Student: The target is a nuclear transport factor 2 family protein from Polyangium, possibly just one domain of it, and we have a 64-residue minibinder.

Target sequence: MKEAEARQIIEAYFHAAMKEPDIRVFTAFFAPDGVLEDPVGTPPLRGREAIASFLEAGKSKLGPSEIVVREIITCGSESAVRWSGDLLTKRGERLNIEGIGVFTFDEQNKLRHVREFYDVAKLLAIFS

Starting binder: MDYENMTKEEIDALILRMIAAHFRFKAGKEADPDDPDLKGITLEEVESLLFFFILYRGYLERQR

Co-folded model of the target and the binder:
Amino acid sequence: MKEAEARQIIEAYFHAAMKEPDIRVFTAFFAPDGVLEDPVGTPPLRGREAIASFLEAGKSKLGPSEIVVREIITCGSESAVRWSGDLLTKRGERLNIEGIGVFTFDEQNKLRHVREFYDVAKLLAIFS
Amino acid sequence: MDYENMTKEEIDALILRMIAAHFRFKAGKEADPDDPDLKGITLEEVESLLFFFILYRGYLERQR
Repeated sequence: MKEAEARQIIEAYFHAAMKEPDIRVFTAFFAPDGVLEDPVGTPPLRGREAIASFLEAGKSKLGPSEIVVREIITCGSESAVRWSGDLLTKRGERLNIEGIGVFTFDEQNKLRHVREFYDVAKLLAIFS
Repeated sequence: MDYENMTKEEIDALILRMIAAHFRFKAGKEADPDDPDLKGITLEEVESLLFFFILYRGYLERQR
């Protein structure tokens, strides 16, 4: 996969995660048996239904938010992405957070595996 | 709920059960009435607890 193609898909993925009201638009980025580790160290969320549950739970706590791709390095079907998030809670609290995601695509350019690395303590402090 | 006394395994199992409850709510059903930890739980509570416990589990993993 070319790096420009991977970037375009990953930007659309983050946009769907943050802005799209229909969760199926977001989960369609994954293969049907795709896996999300978010963050790495938690139980892997296997399949579109588990992934949807996590995203909907997170969106229930967020107002308008944005995640921006800052850097990407692509090798084969994998991309390592440095991103930044401008998150707003429904209570009006704002958090700037950065992270690294590793995105593994299948041969149909669907996500087989996404592994997110970020300082989860920052999120936990706001949402607890 | 006294989450600070839960083991990582107990948290992981609770996360999976809350995902199942969330899916049942989205299908227009109630949470599993036979799960004592989820008795009487609402969709809003499931979403809040699921989000919290996923983040908390990640926090515990990073403490090493």

How does the binder sit?

Tutor: It uses two helices. The first runs along target P43, E49, A50, S53 and E56. The second lays hydrophobic side chains against target F54, A57, V120, L123, L124 and F127, and ends near the loops holding target G41 and D119. Every structure and effect we discuss comes from computer prediction, not measurement.

Student: Binder R62, at the end of the second helix, forms a salt bridge with target D119. Is R to Q at position 62 predicted to make a better, worse or equivalent binder?

Tutor: Better, and this mutant becomes the current lead. Glutamine gives up the bridge but hydrogen-bonds to the backbone of target Y118 and V120 and rests against V120. That neutral backbone pairing probably suits the spot better.

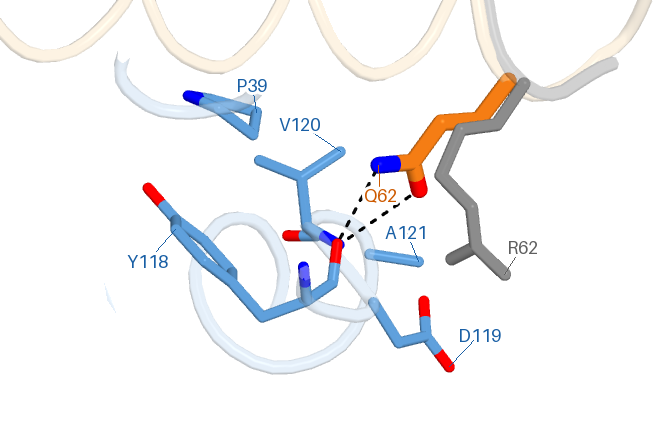
R to Q at position 62 near target Y118, D119 and V120, with the old side chain gray, the new one orange and target residues blue. Dashes in these pictures mark polar contacts in a single prediction; only those that persist from model to model count as bonds in the text.

Student: Binder E61 lies against target G41. Would E to R at position 61 change predicted binding relative to the current lead?

Tutor: Yes, it becomes much weaker. Arginine still touches G41, so the contacts don't explain it. Its length or positive charge may be unwelcome.

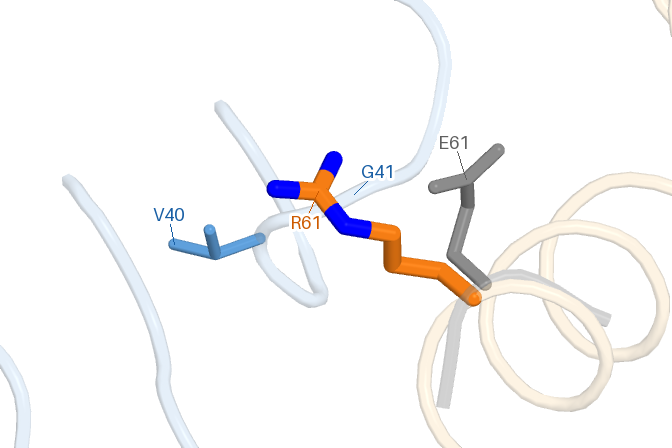
E to R at position 61, beside target V40 and G41.

Student: Binder S48, in the second helix, hydrogen-bonds to target K61. What is the expected effect of S to D at position 48 with E to N at position 61?

Tutor: Essentially none, so neither edit stays. Aspartate forms a salt bridge with target K61, and asparagine keeps the G41 contact. One polar link may simply substitute for another.

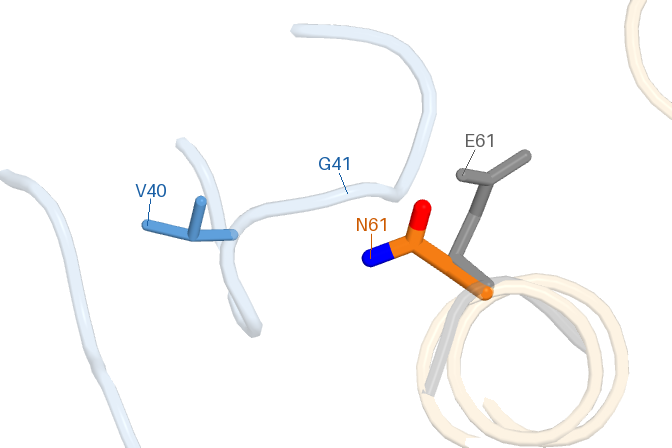
E to N at position 61, beside target V40 and G41.

Student: Binder F51 touches target F54, A57, G58, K61 and F127, while binder L55 meets V120, L123 and L124. How do you rate F to A at position 51 with L to M at position 55?

Tutor: About equivalent in the prediction. Alanine keeps only target A57 and F127, while methionine reaches F54, V120, L123 and F127. The flexible chain may cover some of what the ring vacates.

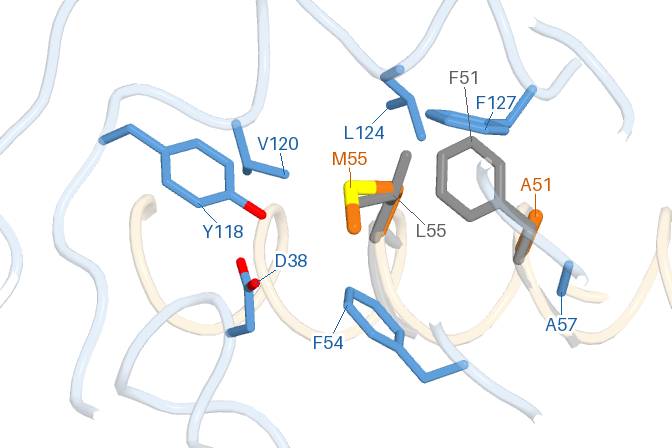
F to A at position 51 and L to M at position 55, near target F54, A57, V120 and F127.

Student: In the first helix, binder I19 touches target A50, and binder F23 touches target E49. Would I to V at position 19 with F to I at position 23 alter binding?

Tutor: Yes, it is predicted to be much stronger, and this is now the current lead. Both keep their partners, and binder L16 gains target P43. Smaller side chains may let the helix settle better, though neither edit can be credited alone.

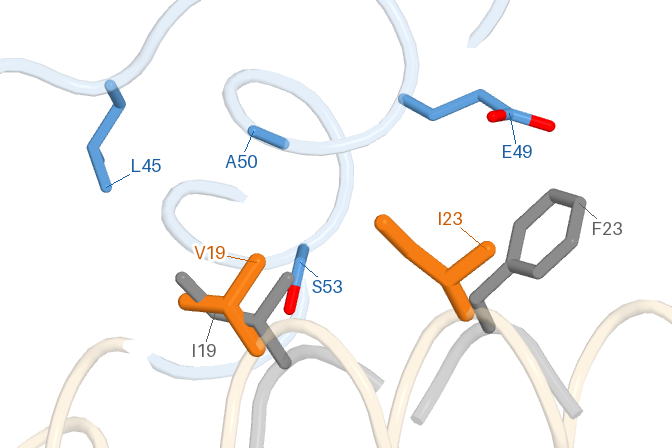
I to V at position 19 and F to I at position 23, near target E49, A50 and S53.

Student: Binder F51 now touches target A57, G58, K61 and F127, and binder F52 touches L124. What should we expect from F to M at position 51 with F to I at position 52?

Tutor: Little change. Methionine trades target K61 for F54, while isoleucine only grazes L124 and F127. Neither ring seems essential.

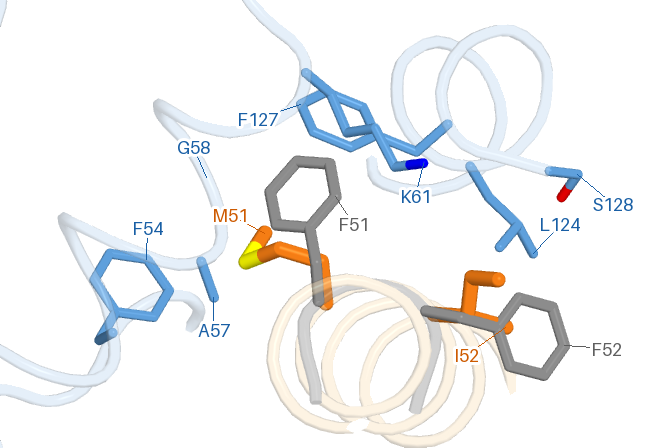
F to M at position 51 and F to I at position 52, near target F54, L124 and F127.

Student: Binder L16 rests on target P43, and binder G58 just brushes target P39, T42 and V120. Is L to V at position 16 with G to N at position 58 better, worse or equivalent?

Tutor: Far worse by prediction, and the binder can no longer be placed reliably. Asparagine might crowd the target's loop, or valine might weaken the first helix, but the two can't be separated.

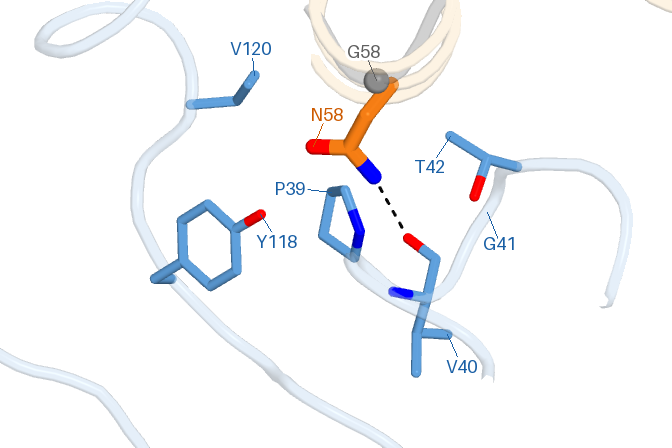
G to N at position 58, near target P39, T42 and V120.

Student: Binder V19 sits against target A50. Would V to T at position 19 make any difference?

Tutor: Yes, modelled binding weakens. Threonine still touches A50, but binder L16 loses target P43. Since the shapes are similar, the likely cost is a hydroxyl replacing a methyl at a nonpolar contact.

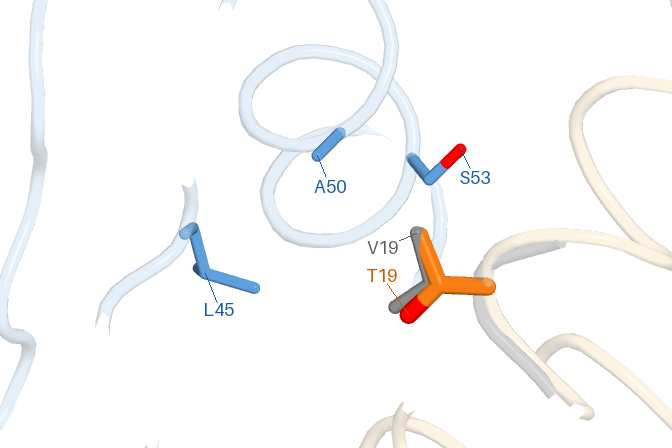
V to T at position 19, near target L45, A50 and S53.

Student: Binder L55 nestles among target V120, L123 and L124. What is the expected effect of L to K at position 55?

Tutor: Binding is expected to fall sharply. Lysine finds no stable partner on the target. This hydrophobic patch presumably rejects a charge, whereas methionine was tolerated in the earlier pair.

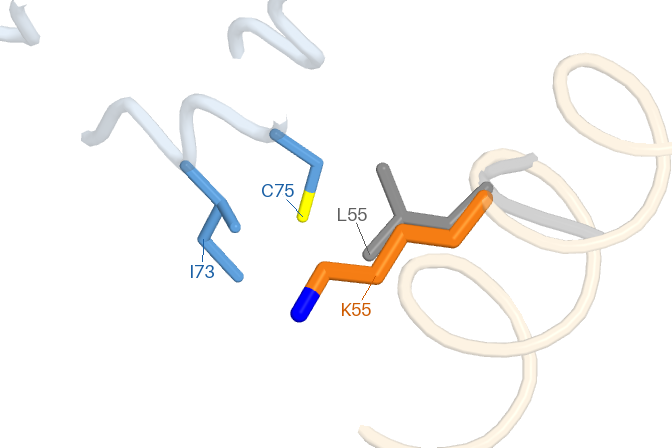
L to K at position 55, with the previous binder overlaid on the new pose and target I73 and C75 drawn.

Student: Binder K26, in the first helix, forms a salt bridge with target E56, and binder F52 touches L124. How do K to Y at position 26 and F to M at position 52 fare together?

Tutor: They give a worse predicted binder. Tyrosine hardly reaches target E56, and methionine shifts to target K61 and F127. The lost bridge is a plausible cause, but it isn't isolated.

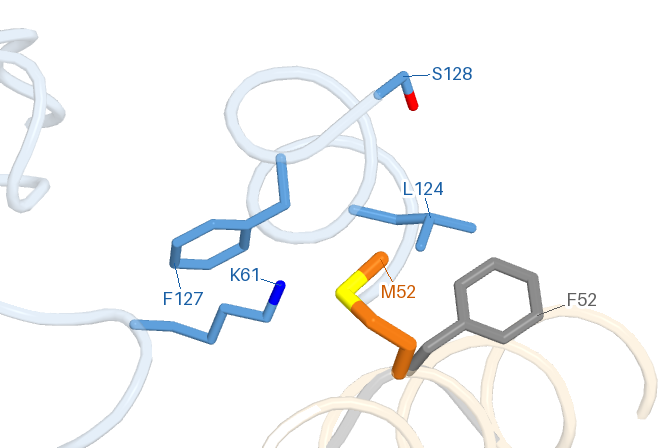
F to M at position 52, near target K61, L124 and F127.

Student: Binder D12, early in the first helix, touches target P43. Would D to K at position 12 affect binding?

Tutor: Yes, it is computed to be far weaker. Lysine still touches P43, and binder F52 and I54 even gain target S128 and T42, respectively. The contacts don't account for the drop, though reversed charge might.

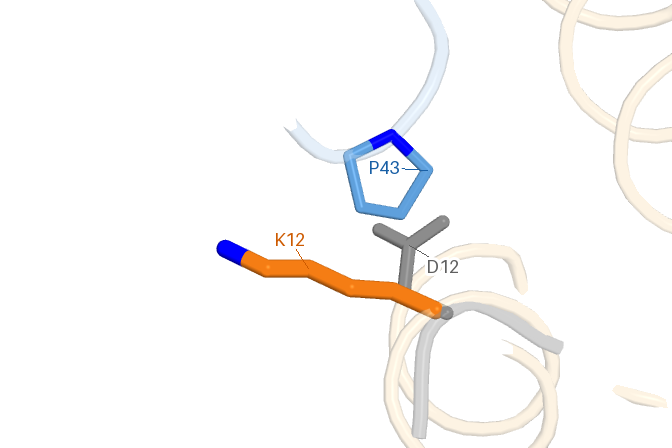
D to K at position 12, beside target P43.

Student: Binder Y59 lies over target A121 and L124. What do you expect from Y to W at position 59?

Tutor: No real effect is expected. Tryptophan covers the same residues, so the larger ring apparently fits without adding anything.

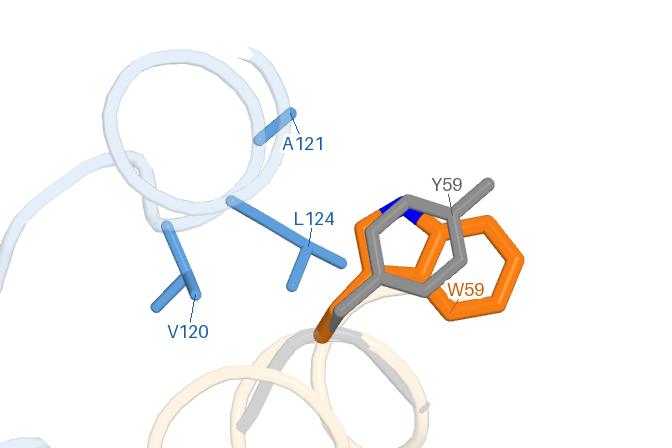
Y to W at position 59, near target V120, A121 and L124.

Student: Binder G58 still only skims target P39, T42 and V120, and binder E61 touches G41. Is G to A at position 58 with E to A at position 61 better, worse or equivalent?

Tutor: Predicted better, and it becomes the current lead. Binder A58 settles against target P39 and V120, while binder A61 keeps G41. The added methyl may fill a small gap, and alanine favors helices, but either edit could contribute.

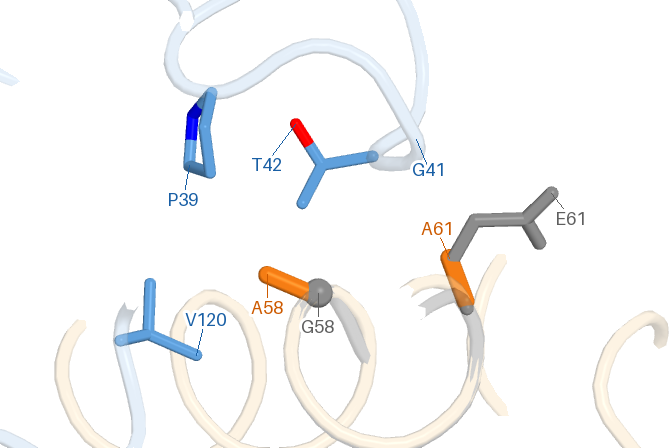
G to A at position 58 and E to A at position 61, near target P39, G41 and V120.

Student: Binder S48 hydrogen-bonds to target K61, and binder F51 touches target A57, G58, K61 and F127. Would S to G at position 48 with F to V at position 51 shift binding?

Tutor: Not appreciably in the prediction. Glycine loses the hydrogen bond, and valine keeps just target A57 and F127. Both the bond and the ring's extra reach appear dispensable.

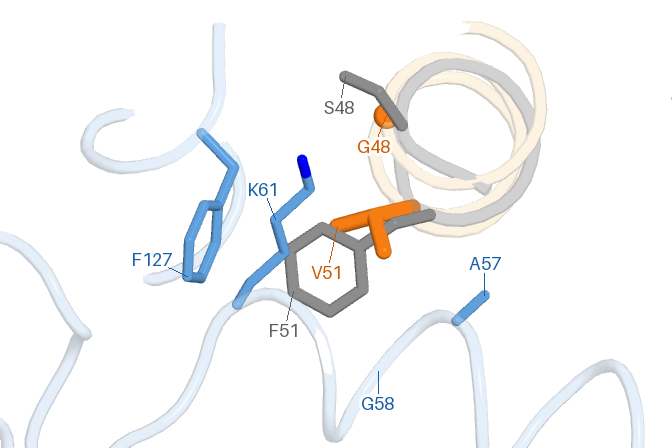
S to G at position 48 and F to V at position 51, near target A57, K61 and F127.

Student: Back to binder V19, against target A50. What is the expected effect of V to Q at position 19?

Tutor: A large expected loss. Glutamine hydrogen-bonds to the backbone of target A50 and touches S53, but binder I15 and L16 both lose target P43. The longer polar chain probably displaces the helix, costing more than the bond returns.

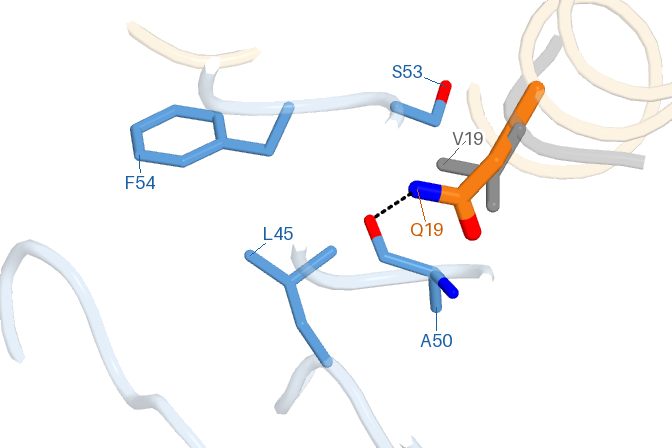
V to Q at position 19, near target L45, A50 and S53.

Student: Binder A27, in the first helix, has no lasting target contact, and binder S48 bonds to target K61. How do you rate A to K at position 27 with S to D at position 48?

Tutor: Equivalent, as modelled. Lysine forms a salt bridge with target E49, and aspartate forms one with target K61. Such pairs may gain little when water competes for the charges.

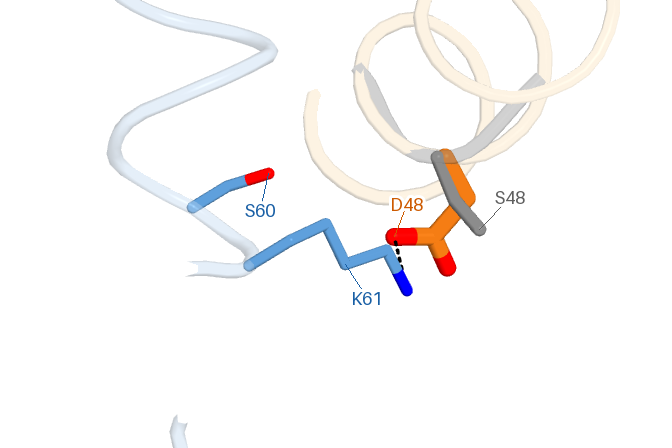
S to D at position 48, near target S60 and K61.

Student: Binder A61 touches target G41. Would A to N at position 61, again with A to K at the contact-free position 27, change binding?

Tutor: Essentially no change is predicted. The bridge to target E49 reappears, and asparagine keeps G41. Position 61 seems to accept either small residue.

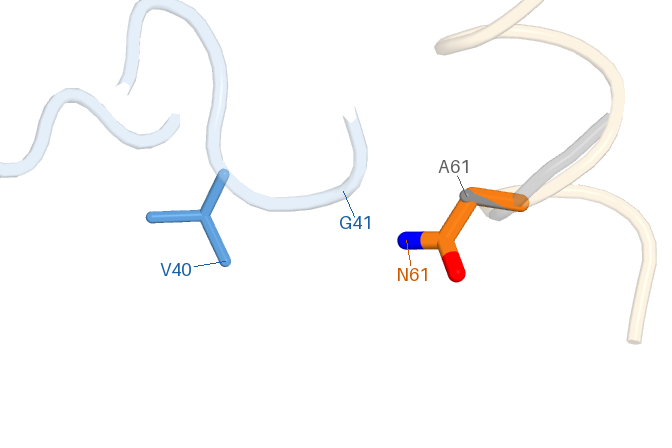
A to N at position 61, beside target V40 and G41.

Student: Which design comes out best overall?

Tutor: The current lead, with V19, I23, A58, A61 and Q62. It is predicted to bind far better than the start, with a confidently modelled interface.

Final binder: MDYENMTKEEIDALILRMVAAHIRFKAGKEADPDDPDLKGITLEEVESLLFFFILYRAYLAQQR

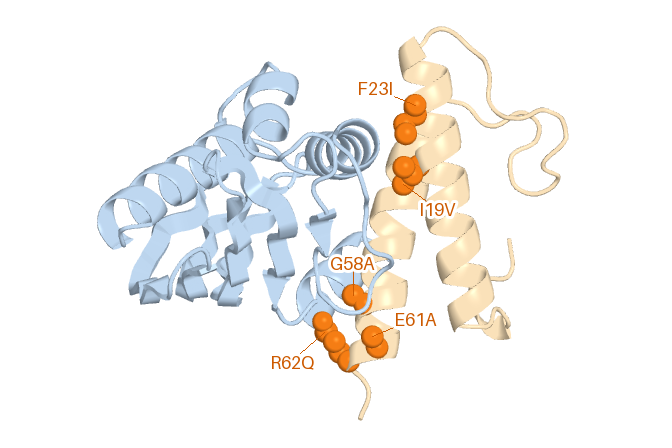
The whole final complex, with the target pale blue, the binder pale orange and side chains that differ from the start as orange spheres.

Student: So what does this target want from a binder?

Tutor: The predictions favor a hydrophobic side chain at binder position 55, against target V120, L123, L124 and F127, and a compact nonpolar one at 19, against target A50. Valine there works alongside isoleucine at 23, with binder I15 and L16 on target P43. They also favor alanine at 58 paired with a small residue at 61, and glutamine at 62 to bond with the target's backbone. Keep aspartate at 12 and, less certainly, lysine at 26 facing target E56.

Binder positions 48, 51 and 59 are more forgiving, and extra salt bridges from 27 or 48 bring no predicted gain. Avoid polar residues at 19, lysine at 12 or 55, arginine at 61, and the combination of valine at 16 with asparagine at 58.